# Reading a minibinder's interface with RimM

The target was the bacterial ribosome maturation factor RimM, which helps assemble the small ribosomal subunit. The binder was a helical miniprotein of 76 residues.

Target sequence: MDNRSGSLLEIGKIVGTHGLRGDLKVRLHSGTPEILLDADQVTLHLPSGEKLTVEPTRQSLHKGQVLLRLQGYDSINQVEPMIGAQVLLHEAQLPELEEDEYYWADLKGLQVVDQQKGVLGKLHQMFNTAAHDTYVVTGPYGEVLIPAVAQFIQEIDLDQRVMRVDLPEGLVPDEE

Starting binder: SNYYEDLVKELVEELGKSYDRTRRIIFAHIQVLKAELKEAEEAEEKDEELIAQIKEAIEGLEKYHEEYKALVKAAQ

Co-folded model of the target and the binder:
Amino acid sequence: MDNRSGSLLEIGKIVGTHGLRGDLKVRLHSGTPEILLDADQVTLHLPSGEKLTVEPTRQSLHKGQVLLRLQGYDSINQVEPMIGAQVLLHEAQLPELEEDEYYWADLKGLQVVDQQKGVLGKLHQMFNTAAHDTYVVTGPYGEVLIPAVAQFIQEIDLDQRVMRVDLPEGLVPDEE
Amino acid sequence: SNYYEDLVKELVEELGKSYDRTRRIIFAHIQVLKAELKEAEEAEEKDEELIAQIKEAIEGLEKYHEEYKALVKAAQ
Repeated sequence: MDNRSGSLLEIGKIVGTHGLRGDLKVRLHSGTPEILLDADQVTLHLPSGEKLTVEPTRQSLHKGQVLLRLQGYDSINQVEPMIGAQVLLHEAQLPELEEDEYYWADLKGLQVVDQQKGVLGKLHQMFNTAAHDTYVVTGPYGEVLIPAVAQFIQEIDLDQRVMRVDLPEGLVPDEE
Repeated sequence: SNYYEDLVKELVEELGKSYDRTRRIIFAHIQVLKAELKEAEEAEEKDEELIAQIKEAIEGLEKYHEEYKALVKAAQ
């Protein structure tokens, strides 16, 4: 696959501030902190609708979250309006993926279809654990929590925007 | 603290402590371990220590699953 520089991928969200000197707490959707700790440029999509491309002046890890300070923004009053902003990196700043790895931006919104139950809905969230990632799918069965493991994930077709799964009995709740 | 207790604690923290959501996640992880156990038992060259570890993890998580099933029922 030809991996071109220029596409922006959402990799996290500003969830708060830290201290008085303009540190922003960033929650990553997936991946490791190094993608943001080593970044020399970030793009924010602010709640106002404004896009801001800026250099970090300080990056560090604190209690499992990345703290980010931005050039020209060094007080809490300047950065409080950024809470809720999407944090984006250019595709070229991201590590090259293994054959069966995916970025969250590519997976978000896929239609999820189970071999037995049919359409489960749309993939709209994921969370990480030490054991495995878990996909959160919402649709006709309500919320379905799917471990992102090879035994259950049969195919991810990014062209057709479909994820096919084969879930064991009991993972899909009864219909409401 | 052992493996399955640490895993359950982490899962509960990620999901905001909903009893039913936690129960479903514990159940999902049990199913992952059962699939891994099947693969380990069917392997050409068996790793008996791994098989025993997976069985112990399943047994521990099944106890937590029953606890959370009871919590869900009591909360209704």

The site on RimM combined strand residues, including F127, T129, H132, E143, L145 and P147, with loops carrying A130, A131, V149, Q151, F152 and P168 through L171. The binder met this surface with its first two helices.

All structures and outcomes here came from prediction, and none was measured. Each mutant was made from the template, meaning the best design so far, and compared with it.

## R24E and E36D

In binder helix 2, R24 formed a salt bridge with target E143, hydrogen-bonded to its backbone and leaned on L145, while E36 grazed target Q151. The mutant was inferior by the score and could not be docked with confidence. A carboxylate facing E143 was probably repelled, although the two changes were not separated.

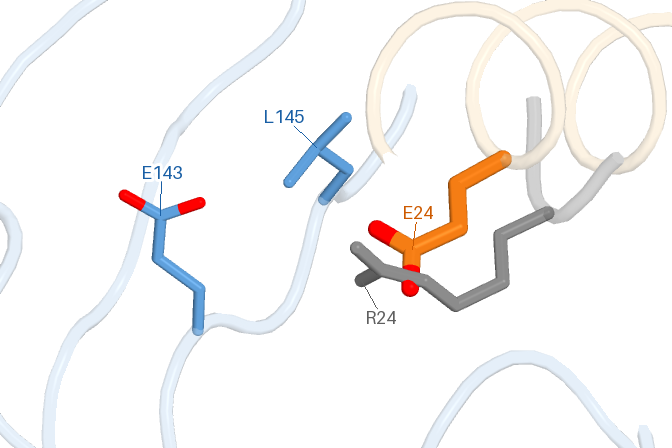
R24E near target E143 and L145, with the old side chain gray, the new one orange and target residues blue. Only one of the repeated predictions is pictured each time, with dashes for its possible hydrogen bonds; a bond that most other predictions lack is treated as absent in the text.

## H29R

Binder H29, in helix 2, rested against target H132 and hydrogen-bonded to it. Arginine was predicted to strengthen binding, and this mutant became the template. R29 lay against target A131 instead, and binder Q31 gained contact with target F152. The benefit may have come from a subtle reseating of the helix.

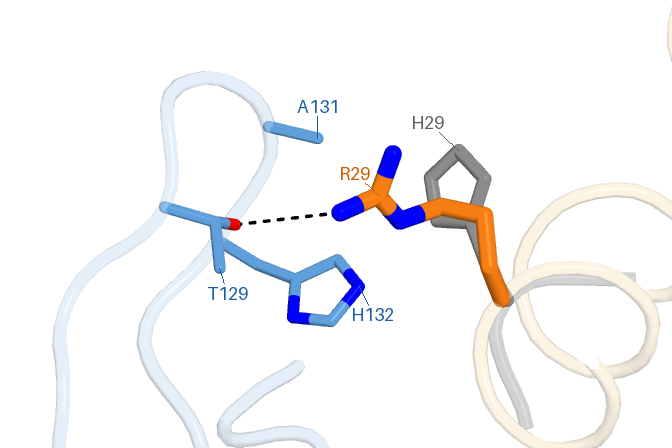
H29R near target T129, A131 and H132.

## R29M and E39A

Binder R29 touched target A131, and E39, farther along helix 2, hydrogen-bonded to target Q151. The modelled interface deteriorated. M29 only skimmed target H132, A39 had no stable partner, and binder Q31 and V32 lost contact with target F152 and H132, respectively. New contacts from helix 1 apparently could not compensate.

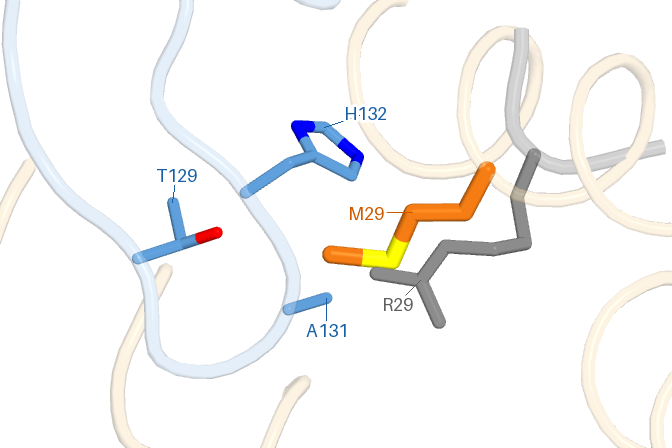
R29M beside target T129, A131 and H132.

## R29S and Q31V

In helix 2, R29 met target A131 while Q31 lay against target F152, P168 and L171. The predicted effect was negative. S29 hydrogen-bonded to target H132 and V31 kept glutamine's partners, but binder A35 and E39 both let go of target Q151. That more distant loss may have been the cost.

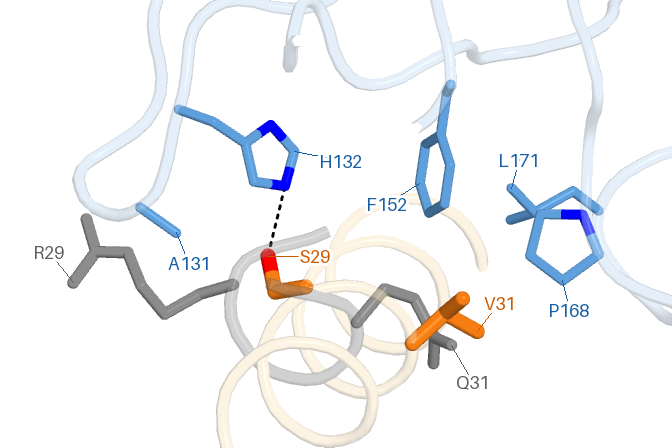
Q31V and R29S with target A131, H132, F152, P168 and L171, the old binder overlaid on the new pose.

## A28M and V32L

Midway along helix 2, A28 sat on target P147, and V32 nestled among target H132, P147, V149 and F152. Enlarging both was predicted to weaken binding greatly, and no reliable pose emerged. The likeliest explanation was crowding, since extra bulk in a snug hydrophobic patch can hold a whole helix away.

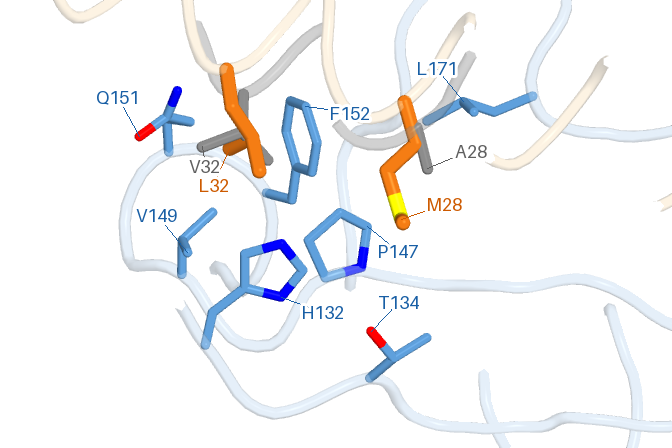
V32L and A28M amid target residues including H132, P147, V149 and F152.

## R21N and E39M

Toward opposite ends of helix 2, R21 formed a salt bridge with target E143 and E39 hydrogen-bonded to target Q151. This mutant was far inferior by the score, and its placement was uncertain. Asparagine lacks arginine's charge and reach, and methionine is a poor hydrogen-bond partner, so either change could have contributed.

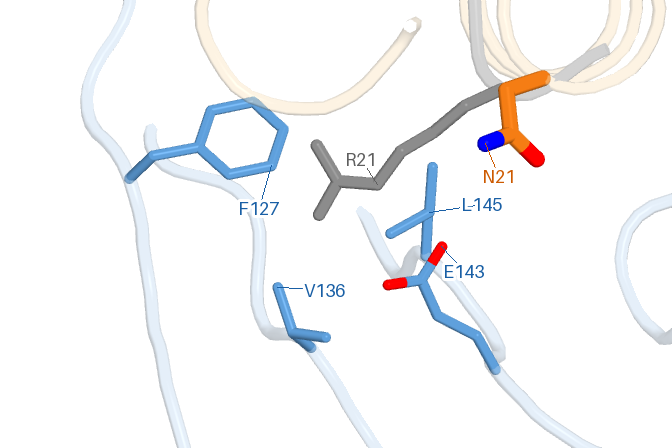
R21N, overlaid on the earlier pose, near target F127, V136, E143 and L145.

## I25W and E39Q

Binder I25, in helix 2, made hydrophobic contact with target F127 and L145, while E39 bonded to target Q151. Predicted binding was essentially unchanged, so the template stayed. W25 reached target T129, A131, H132 and T134, hydrogen-bonding to the last, whereas Q39 scarcely met Q151. Gains and losses may have cancelled.

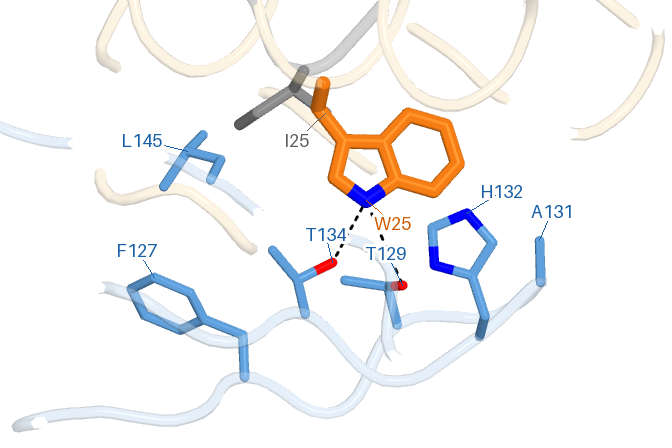
I25W among target F127, T129, A131, H132, T134 and L145.

## R29D

This change reversed the charge of binder R29, which rested on target A131. The predicted effect was neutral, and arginine was retained. D29 hydrogen-bonded to target H132, suggesting that the position had alternative ways to engage RimM and did not need a positive charge.

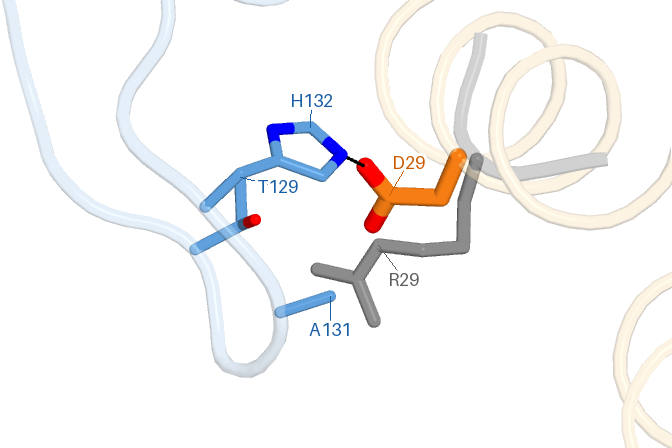
R29D near target T129, A131 and H132.

## A70E

Binder A70, in helix 3, had no lasting contact with RimM. The mutant was level with the template by the score and was not kept. E70 also made no contact, presumably lying too far away to matter.

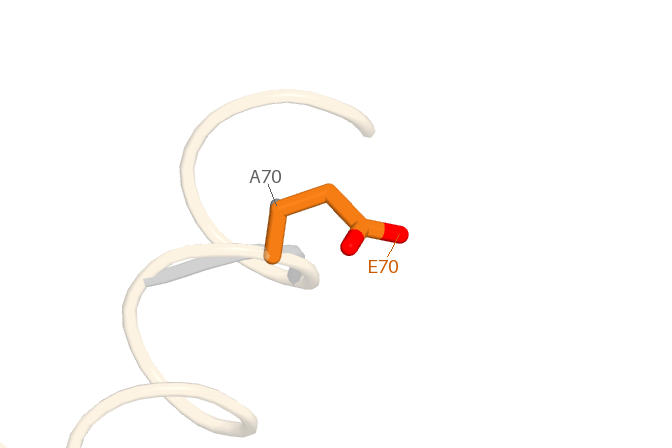
A70E, with no target residue close enough to draw.

## K17D and A75E

Neither binder K17, in the loop after helix 1, nor A75, in helix 3, steadily touched the target. Together the changes were predicted to boost binding, and both entered the template. The new residues also stayed off RimM, although binder L15 regained contact with target F127. Direct contacts did not explain the gain; altered overall charge or loop shape might have.

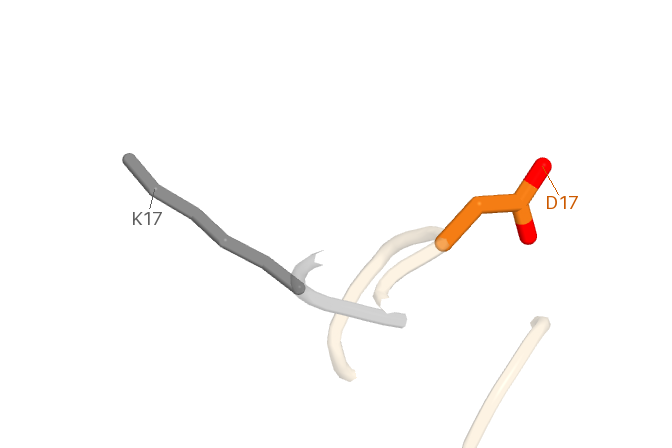
K17D, with the old binder overlaid on the new pose and no target residue nearby.

## E36Q

Binder E36, in helix 2, only brushed target Q151. Removing its charge left the modelled interface about as good, and the change was dropped. Q36 remained just as peripheral, while binder I25 lost contact with target L145 at no evident cost.

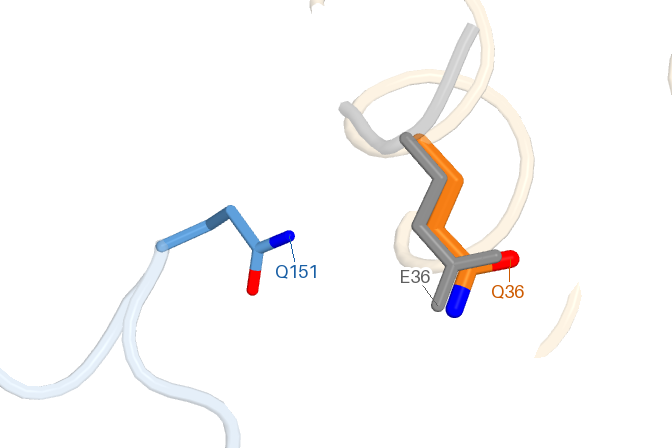
E36Q beside target Q151.

## E14M and R21E

Binder E14, in helix 1, touched target F127 and formed a salt bridge with target R27; binder R21 paired with target E143. The modelled interface deteriorated sharply, leaving no trustworthy pose. Neither salt bridge could survive, and E21 probably repelled E143. Both mutants lacking R21 had thus fared very poorly, though each carried a second change.

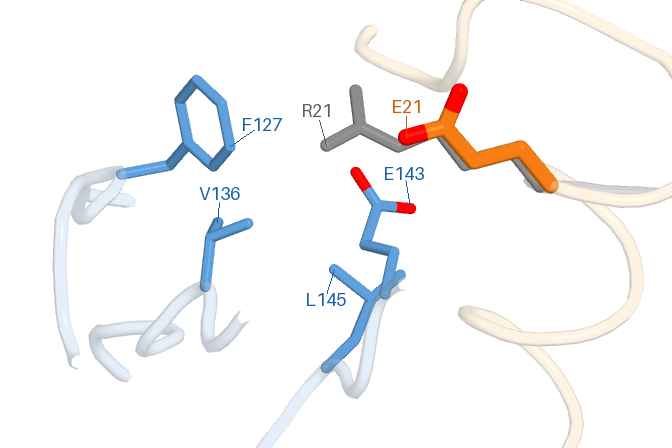
R21E, overlaid on the earlier pose, near target F127, V136, E143 and L145.

## F27L

Binder F27, in helix 2, covered target loop residues G170 and L171. Leucine was predicted to diminish binding. It kept both partners and helix 1 gained contacts, but binder R21 and V32 fitted less closely against target E143 and H132, respectively. The broad aromatic ring may have seated helix 2 better.

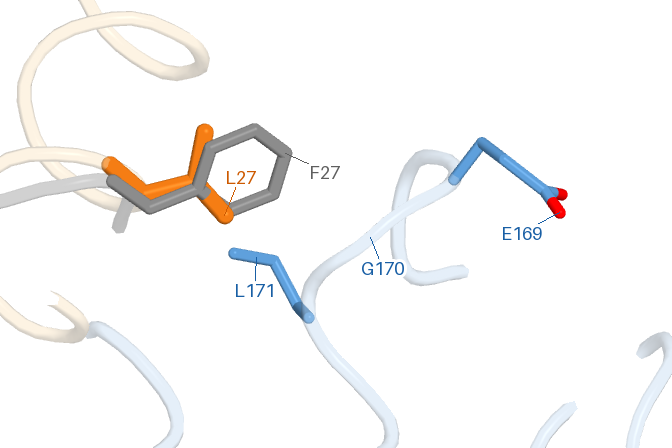
F27L against target E169, G170 and L171.

## I25A and R29D

In the template's helix 2, I25 touched target L145 and R29 lay against target A131 and H132. The modelled interface improved greatly, and both changes were carried forward. A25 hardly reached L145, D29 hydrogen-bonded to H132, and binder E10 engaged target T129 and the A130 backbone, although some helix 2 contacts lapsed.

R29D alone had been neutral in an earlier template, which pointed to I25A or to cooperation between the changes. Perhaps the smaller side chain let the helices settle more favorably.

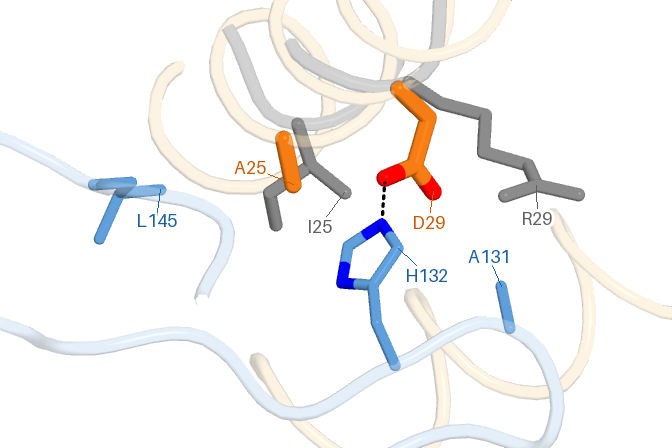
R29D and I25A with target A131, H132 and L145.

## E10Q and L11F

In helix 1, E10 and L11 both touched target T129, and E10 hydrogen-bonded to the target A130 backbone. The predicted effect was negative. Those interactions nevertheless persisted, F11 added target F127, and binder F27 regained target L171. The contacts offered no explanation for the decline.

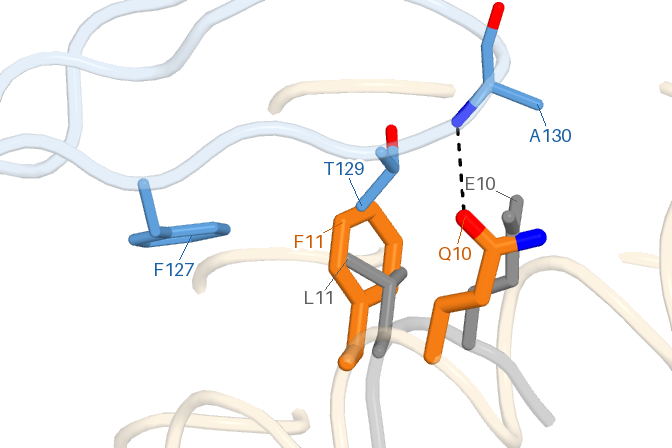
E10Q and L11F near target F127, T129 and A130.

## E14D

Binder E14 rested against target F127 from helix 1. Shortening it was predicted to weaken binding. D14 only grazed target F127, N128 and T129, although binder R21 gained a hydrogen bond to target Q125. With charge preserved, lost reach or aspartate's lower helix propensity was the likely cause.

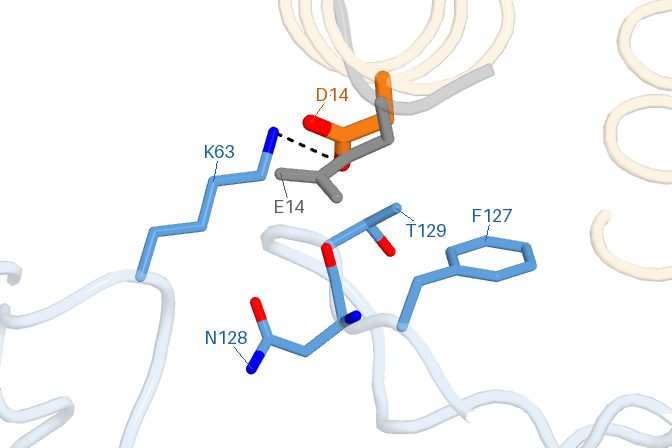
E14D with target K63, F127, N128 and T129, the old binder overlaid on the new pose.

## The resulting design

The best design was the I25A and R29D mutant, which also carried K17D and A75E. It was far superior to the start by the score, with a confidently predicted interface.

Final binder: SNYYEDLVKELVEELGDSYDRTRRAIFADIQVLKAELKEAEEAEEKDEELIAQIKEAIEGLEKYHEEYKALVKAEQ

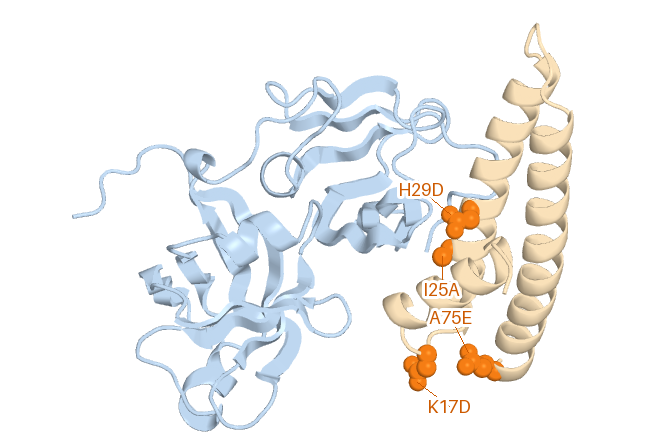
The final complex, with RimM pale blue, the binder pale orange and side chains differing from the start as orange spheres.

## What RimM wanted from a binder

The predictions favored a compact hydrophobic center on helix 2, with binder A28 and V32 over target P147 and its neighbors, and aromatic F27 against target G170. Polar anchors flanked it: binder R21 and R24 paired with target E143, and E39 bonded to target Q151. A small residue at binder position 25 worked best alongside an aspartate at 29 facing target H132. On helix 1, the favored set was E10, L11, E14 and L15, lying along target F127 through A130.

The predictions argued against acidic residues facing target E143, enlarging binder positions 28 and 32 together, trading binder F27 for leucine, and shortening binder E14. Only the last two warnings rested on single changes, and added contacts alone were no guarantee of stronger predicted binding.